# Interface mutations in a 94-residue minibinder against a Helicobacter ATP/GTP binding protein

## Target and site

The target is an ATP/GTP binding protein from Helicobacter; the sequence used may be a single domain of it.

Target sequence: MNHLLILYNPYYQQDVIQQHLSVLQEKSQVGFGKIRSKLNDQEKHDSLEEIYKATNEKNFLQLFLTDYANLFVAKVIKVSKEIDEGLIPSYYKEKKLEVEDFFIISDLRELVREDFSLLRDQFLANFIAPNNHTYAIYGNNYVYPLPVRLKEERSYF

The binder is a minibinder of 94 residues.

Starting design: GWDDHPLEVELEPTDDGILIVEIRPADDPDEEPFVVEVDLDDLEEVPVSDPDVTVSQRPVEVTLPNGERLLIGVNRFIDEDGDEYLHLNVQLIN

Modelled complex:
Amino acid sequence: MNHLLILYNPYYQQDVIQQHLSVLQEKSQVGFGKIRSKLNDQEKHDSLEEIYKATNEKNFLQLFLTDYANLFVAKVIKVSKEIDEGLIPSYYKEKKLEVEDFFIISDLRELVREDFSLLRDQFLANFIAPNNHTYAIYGNNYVYPLPVRLKEERSYF
Amino acid sequence: GWDDHPLEVELEPTDDGILIVEIRPADDPDEEPFVVEVDLDDLEEVPVSDPDVTVSQRPVEVTLPNGERLLIGVNRFIDEDGDEYLHLNVQLIN
């Protein structure tokens, strides 16, 4: 089972997760868009294409979404370059966002404190964060999602 | 140039609590970096459900020399052991 992490930016759109939840509740699916960032990550992009091609309902992707304060996990059943506008929040069109890939989500859940503490160490293992001389590690909707390696494989669905 | 290359970002924290953010086109040694200074004291603490950790955040908007605009979310995370992590979210905006 594949696991990816996206660090979303809460400042570019108010209530990002709630707007996606509203569409999911109404339409039973919602697209979450990976927005173009222009960051230099070509090698990671090629490995992600293999994960995207393998993603389907029987082999769903667990996509973790966080802004450091909150953590969600999405059941992704397909990754697509295009999506019906009725399956995404309206701000994508209003802001004319350049989307590289849409993660088609059939379920989206907020993780509680115990699950968040357990997963946080896994997320930080993909970043270098020396004490008091912290270096930036890129991860958001505008960089390629980062592979996450769980200590114990688990389905949140 | 700025149009022809992906971006690389490097960070340098200073003793004064200023984070220096250098943005440059990758593999273009003749292009001068775009420099942004972020005062870490300007980050605002946000409510979190875990009482043993602290999260502070602030957005910074910049315009690159080619006119492209970035929204940079600056995030500071202090874990239960007191270890500090500094992460950026980078987004092109229109």

The starting design faces a mixed surface on the target. Tyr11, Tyr12 and Tyr68 offer aromatic faces, Leu39, Leu124 and Phe127 add hydrophobic ground, and Lys38, Arg113 and Arg120 bring positive charge. The binder meets this surface mainly through its strands and the loop around Asp50. No structure or outcome here is measured: each verdict on binding is a prediction that rests on a scored model of the interface.

Each round mutates the working design, meaning the best design so far.

## Round 1: Leu7Gly + Asp83Glu

The modelled interface deteriorates sharply, and the working design stays as it is. Binder Leu7 sits in a loop, where its backbone hydrogen-bonds with the backbone of target Lys38 and Asn40 and its side chain lies against Lys38. Asp83 has no steady contact with the target. The variant has no reliable modelled pose, so its new contacts are unknown. Glycine removes the whole hydrophobic side chain at position 7, which may contribute, but the pair is not separated here.

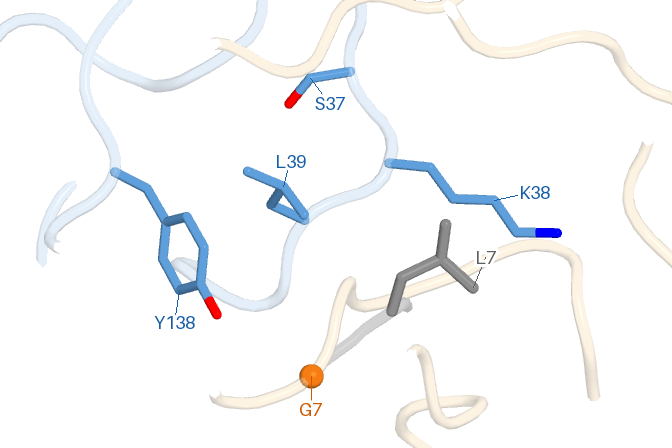
Leu7Gly laid onto the earlier design's pose, with the old side chain gray, the new one orange and target residues Ser37, Lys38, Leu39 and Tyr138 blue. The close-ups each come from a single predicted structure, whose polar contacts are dashed; some don't hold up in repeat predictions, and the text doesn't count them.

## Round 2: Gln57Met + Gln91Leu

A plain predicted loss follows, and neither mutation is kept. In the working design, strand residue Gln57 rests on target Tyr11 and its side chain hydrogen-bonds to the backbone of target Asp67. Gln91, on another strand, rests on target Tyr12. The variant's pose is uncertain. Both replacements trade a polar side chain for one that cannot hydrogen-bond in the same way, a likely handicap at position 57, though the two effects cannot be told apart.

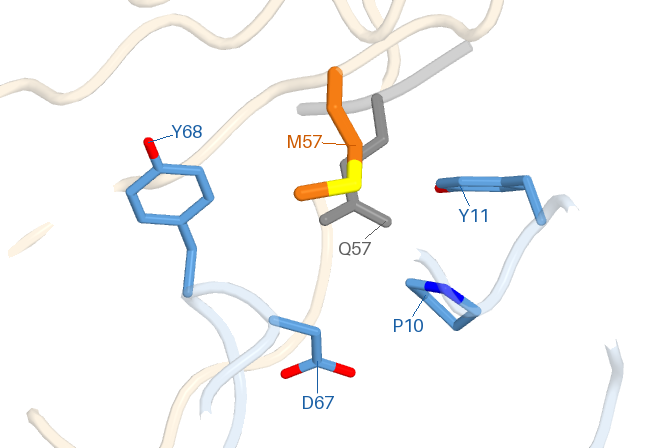
Gln57Met, with target residues Pro10, Tyr11, Asp67 and Tyr68.

## Round 3: Gln91Trp

The modelled interface deteriorates plainly, and Gln91 stays. This time the mutation stands alone, so the loss belongs to it. Gln91 lies against target Tyr12, where an aromatic partner might seem attractive. Tryptophan is much larger than glutamine, and its bulk may be hard to accommodate, but without a dependable pose this remains a guess.

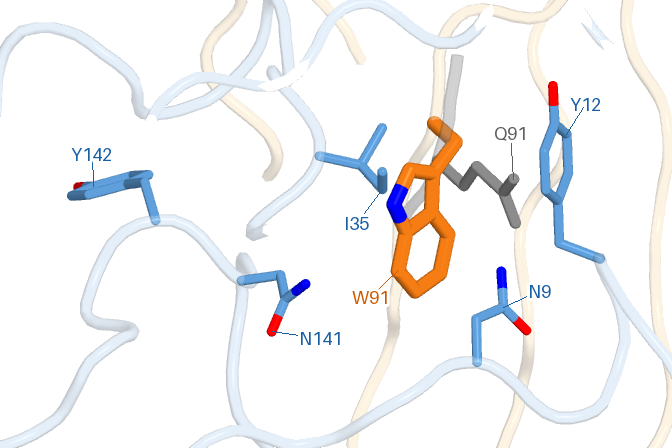
Gln91Trp, with target residues Asn9, Tyr12, Ile35, Asn141 and Tyr142.

## Round 4: Ala26Leu + Asp50Asn

The prediction is essentially unchanged, so the working design stands. Asp50, in a loop, forms salt bridges with target Arg113 and Arg120 and a hydrogen bond to Ser117. Asn50, which has no charge, keeps only a packing contact with Arg113. Leu26 grazes target Asn40 and Gln42, little more than Ala26 did with Asn40, while binder Leu7 gains contact with target Leu39. The charge at position 50 therefore looks less critical than its salt bridges suggest, unless the other changes compensate.

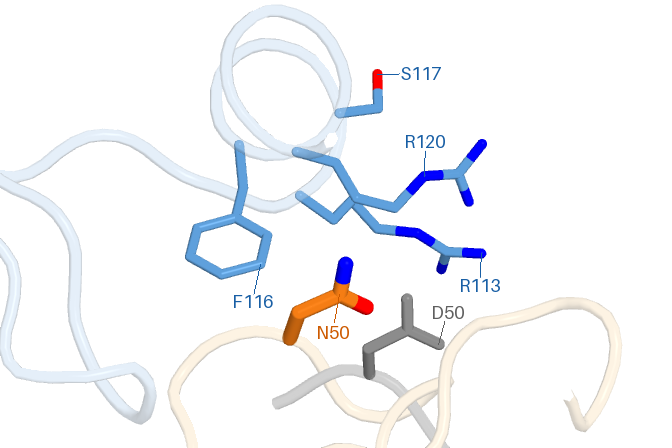
Asp50Asn, with target residues Arg113, Phe116, Ser117 and Arg120.

## Round 5: Pro6Leu

No real change is predicted, and Pro6 is retained. This loop residue rests on target Asn40; Leu6 reaches both Asn40 and Lys38. Against that, the backbone hydrogen bond from binder Trp2 to target Lys38 disappears. A small gain in contact and a small loss nearby may simply cancel.

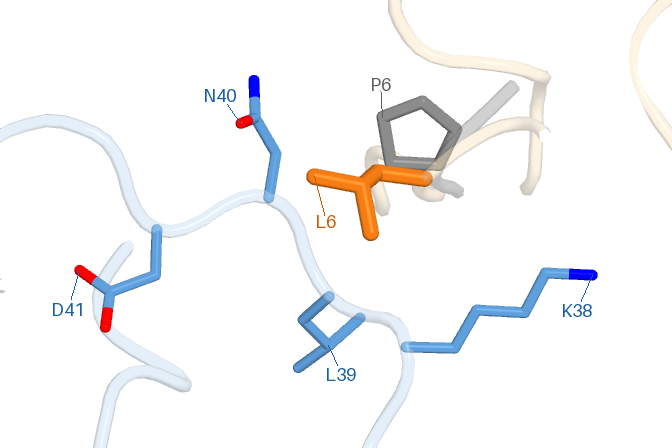
Pro6Leu, with target residues Lys38, Leu39, Asn40 and Asp41.

## Round 6: Val9Asp + Ala26Pro

This pair brings a large predicted loss and is dropped. Strand residue Val9 makes only light contact with target Leu39, and loop residue Ala26 only grazes target Asn40. The model does not settle on a pose for the variant. Aspartate puts a negative charge beside a hydrophobic leucine, a plausible penalty, but proline at position 26 could equally be responsible.

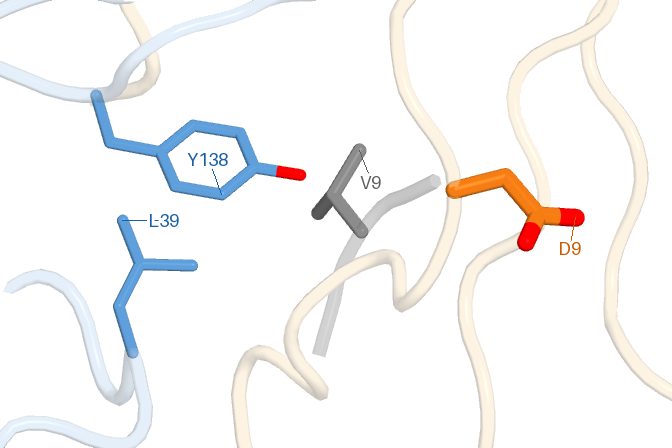
Val9Asp laid onto the earlier design's pose, with target residues Leu39 and Tyr138.

## Round 7: Leu86Lys + Leu88Ser

The modelled interface deteriorates greatly, and both leucines stay. Leu86 lightly touches the target stretch from Thr134 to Ile137, whereas Leu88, on the same strand, has no steady target contact. No trustworthy pose exists for the variant. Two hydrophobic side chains give way to polar ones, which may weaken the strand or its hold on the target; the existing contacts alone are too slight to explain so large an effect.

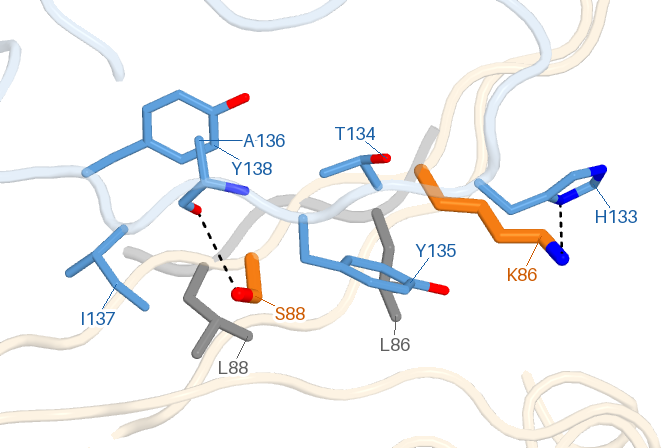
Leu86Lys and Leu88Ser, with target residues His133, Thr134, Tyr135, Ala136, Ile137 and Tyr138.

## Round 8: Ala26Ser + Gln91Phe

Another plain predicted loss leaves the working design in place. Ala26 only grazes target Asn40, while Gln91 lies against target Tyr12. The variant's contacts cannot be read with confidence. Phenylalanine, like tryptophan in round 3, replaces a polar side chain with a bulky aromatic one, and this may again be the difficulty, although Ala26Ser is present too.

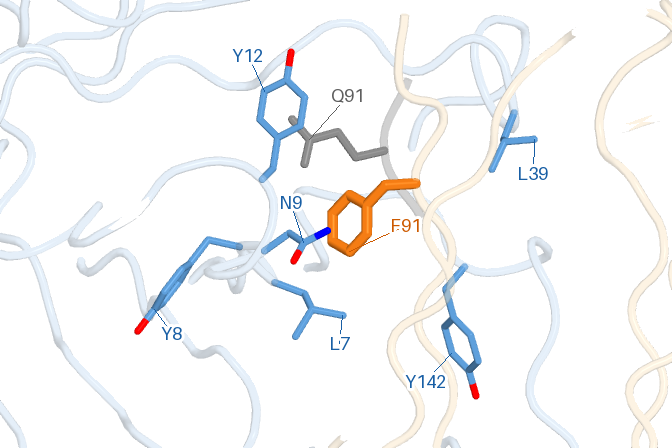
Gln91Phe, with target residues Leu7, Tyr8, Asn9, Tyr12, Leu39 and Tyr142.

## Round 9: Asp83Glu

The prediction holds level, and Asp83 is kept. Neither aspartate nor the slightly longer glutamate makes steady contact with the target, and the charge is the same, so a flat result is unsurprising. It also sheds light on round 1: since Asp83Glu is neutral alone, Leu7Gly becomes the likelier source of that loss.

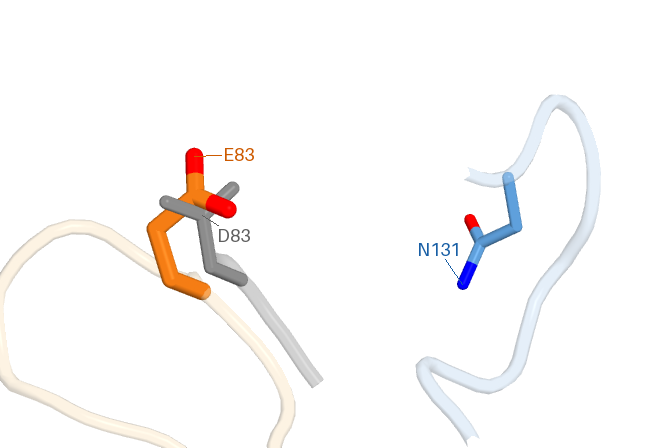
Asp83Glu, with target residue Asn131.

## Round 10: Leu7Gln + Asn89Thr

The pair costs the design a plain predicted loss and goes no further. Binder Leu7 has the backbone and side-chain contacts described in round 1. Asn89, on a strand, uses its side chain to hydrogen-bond to the backbone of the target's own Leu7. The variant's pose is not reliable. Gln7 is less hydrophobic than leucine, and the shorter Thr89 may not keep the asparagine's hydrogen bond; either could matter.

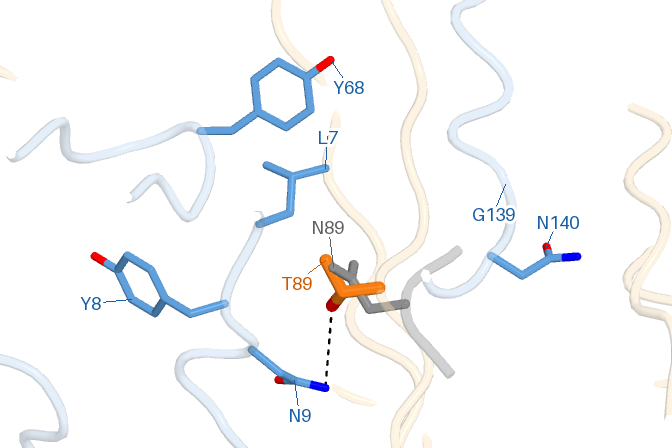
Asn89Thr, with target residues Leu7, Tyr8, Asn9, Tyr68, Gly139 and Asn140.

## Round 11: Leu7Asp + Glu84Asn

A large predicted loss rules this pair out. Besides the Leu7 contacts, the working design has a backbone hydrogen bond from Glu84 to target Thr134. Whether any of these survive is unclear from the model. Aspartate swaps a hydrophobic side chain for a charged one at position 7, a likely cost, but Glu84Asn may share the blame.

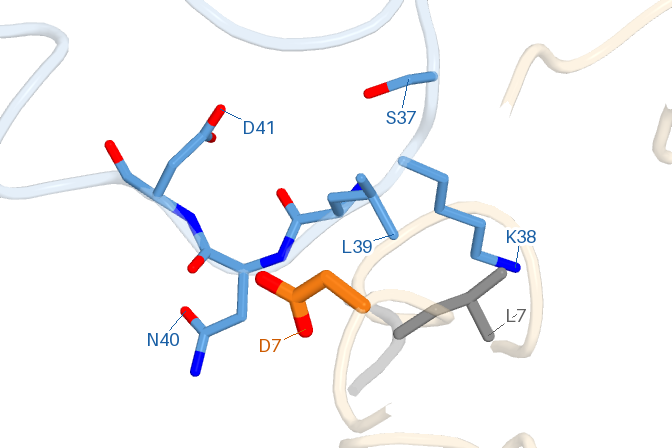
Leu7Asp laid onto the earlier design's pose, with target residues Ser37, Lys38, Leu39, Asn40 and Asp41.

## Round 12: His87Met

The outcome is a predicted tie, and His87 remains. This strand residue hydrogen-bonds to target Tyr68 and lies against Tyr68 and Phe127. Met87 gives up the hydrogen bond but keeps both packing contacts. Methionine is hydrophobic enough to suit these aromatic neighbours, which may offset the lost polar contact.

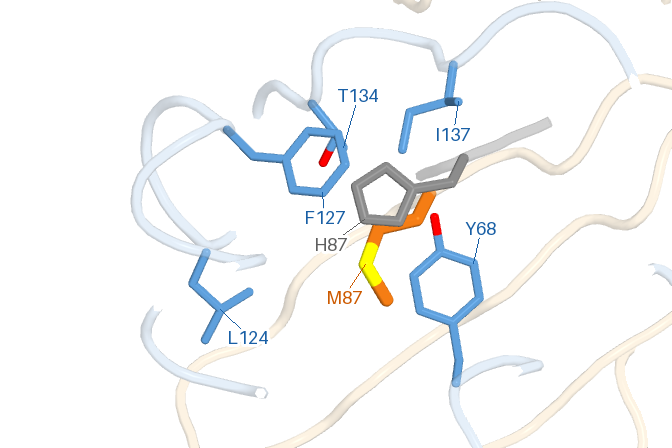
His87Met, with target residues Tyr68, Leu124, Phe127, Thr134 and Ile137.

## Round 13: Val48Ile + Asn94His

The modelled interface neither improves nor deteriorates noticeably, and the working design continues. Loop residue Val48 lies against target Ala69, and Ile48 does the same. At the end of the chain, Asn94 brushes target Lys95 and Lys96, while His94 brushes Lys96 and Glu98. Both swaps preserve much the same weak or modest contact, consistent with the flat result.

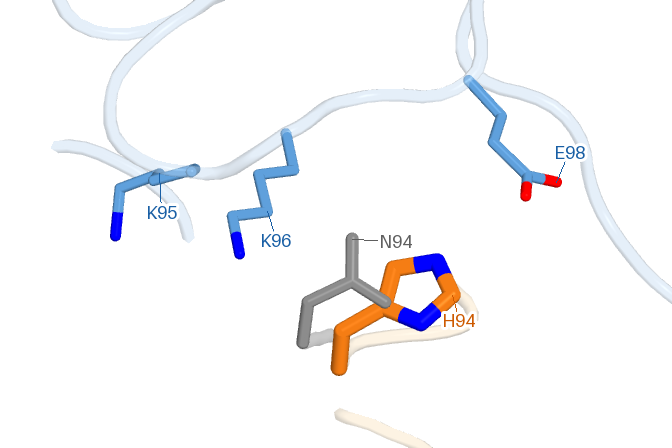
Asn94His, with target residues Lys95, Lys96 and Glu98.

## Round 14: Val90Pro

The modelled interface improves plainly, and Val90Pro enters the working design. Strand residue 90 lies against target Leu39 both before and after. The binder's pose shifts: the backbone of Asn89 gains a hydrogen bond to target Asn9, and Leu7 now meets target Leu39, but Leu7 loses its backbone bonds to Lys38 and Asn40. With contacts both won and lost, the list does not clearly explain the gain.

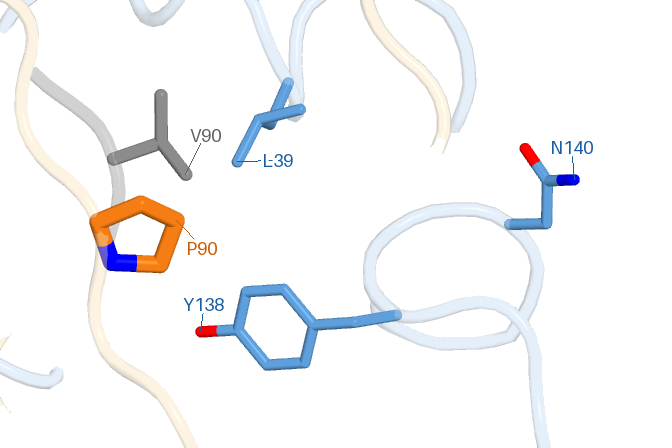
Val90Pro, with target residues Leu39, Tyr138 and Asn140.

## Round 15: Glu8Leu + Gln57Arg

A large predicted gain carries both mutations forward. Glu8 only brushes target Asn140, while Leu8 lies against target Thr134. Gln57 hydrogen-bonds to the backbone of target Asp67; Arg57 retains that bond, adds a salt bridge with Asp67 and rests on Pro10 and Tyr11. The pose shifts again, and His87 loses its hydrogen bond to Tyr68. Opposite charges at Arg57 and Asp67 offer a plausible reason, but Glu8Leu's share is unknown.

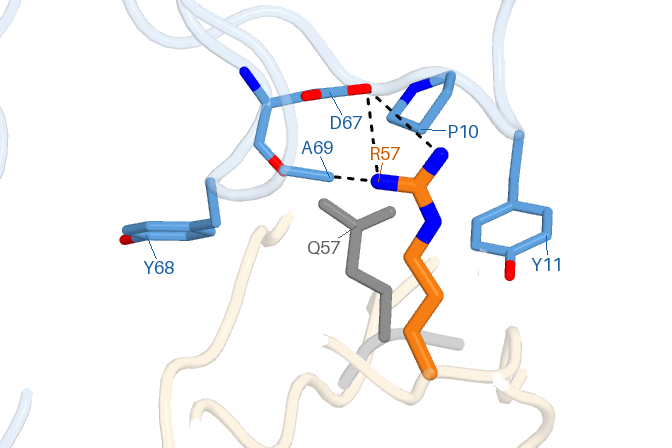
Gln57Arg, with target residues Pro10, Tyr11, Asp67, Tyr68 and Ala69.

## Round 16: Val48Thr + Glu68Asp

The modelled interface improves plainly once more, and both mutations join the working design. Thr48 still lies against target Ala69, and Asp68, like Glu68, forms a salt bridge with target Lys38. The additions lie elsewhere: binder Ser49 hydrogen-bonds to the backbone of target Leu71, the backbone of Arg57 to Tyr11, and Tyr85 reaches Ile128. These may account for the gain, but neither mutation can be credited alone.

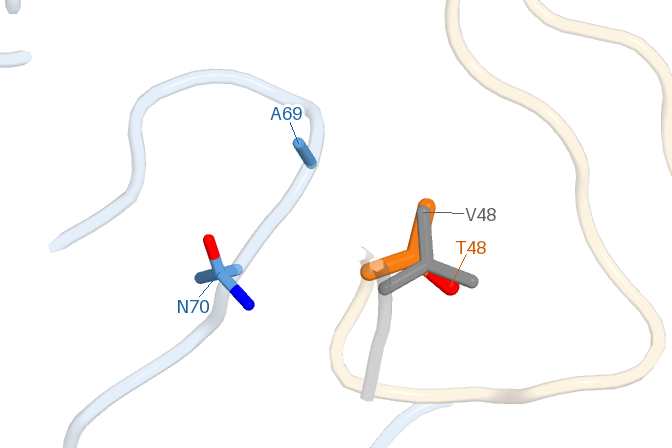
Val48Thr, with target residues Ala69 and Asn70.

## Round 17: Pro59Phe

This single mutation causes a large predicted loss, and Pro59 stays. Strand residue Pro59 rests on target Tyr11; Phe59 touches both Tyr11 and Pro10. Yet backbone hydrogen bonds vanish nearby, from Arg57 to Tyr11, Leu71 to Asn9 and Leu88 to Tyr68. The larger side chain may gain local contact at the expense of the surrounding fit.

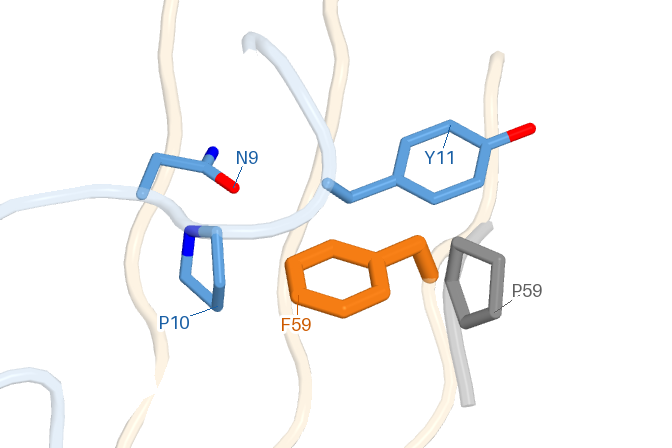
Pro59Phe, with target residues Asn9, Pro10 and Tyr11.

## Round 18: Ser49Lys + Pro59Val

The modelled interface deteriorates heavily, and the working design is unchanged. Ser49 makes a dense set of hydrogen bonds with target Ala69, Asn70, Glu110, Leu71 and Arg113. Lys49 replaces them with a salt bridge to Glu110 and packing on Glu110 and Phe116. Val59 still rests on Tyr11, but Arg57 again loses its backbone bond there. One salt bridge probably does not repay the lost network, though Pro59Val may contribute.

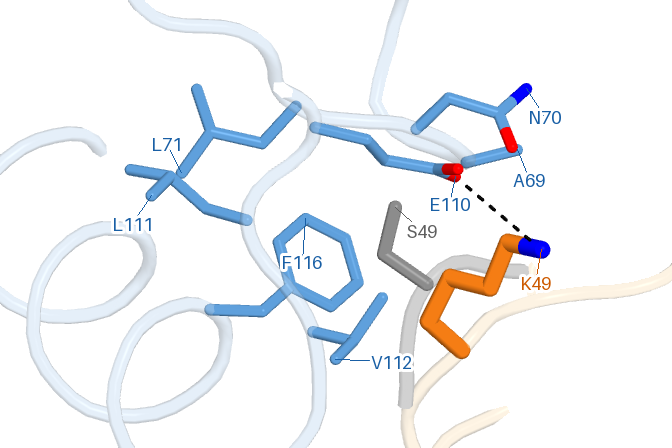
Ser49Lys, with target residues Ala69, Asn70, Leu71, Glu110, Leu111, Val112 and Phe116.

## The best design

The design from round 16 is the best overall, with a large predicted gain over the start. It carries Glu8Leu, Val48Thr, Gln57Arg, Glu68Asp and Val90Pro.

Final design: GWDDHPLLVELEPTDDGILIVEIRPADDPDEEPFVVEVDLDDLEEVPTSDPDVTVSRRPVEVTLPNGDRLLIGVNRFIDEDGDEYLHLNPQLIN

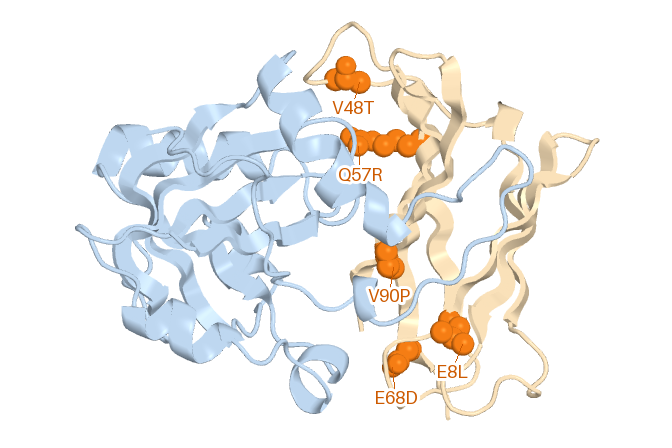
The whole final complex, with the target pale blue, the binder pale orange and the side chains that differ from the start shown as orange spheres.

## What this target wants from a binder

The predictions favor a positively charged, long side chain at binder position 57, where arginine meets target Asp67 and Tyr11, and an acidic one at position 68, facing Lys38. At position 49 they favor a small polar residue that can hydrogen-bond within the Ala69 to Arg113 region; lysine fares badly there, though only tested beside Pro59Val. Proline suits position 59, since both replacements accompany large losses, and position 90, where it improves on valine.

Near Tyr12, glutamine at position 91 is the safer choice: tryptophan alone is worse, and leucine and phenylalanine do no better in combination. Position 87 needs packing against Tyr68 and Phe127 more than a hydrogen bond. Position 48 tolerates small or medium side chains beside Ala69.

Polar or charged replacements of the hydrophobic residues at 9, 86 and 88 are best avoided, although each was tested only in a pair. Leu7 also looks worth keeping, but its replacements were all tried in the starting pose, and it is no longer a listed contact in the final one. Overall, the predictions favor matched charge and well-kept backbone hydrogen bonds over added bulk.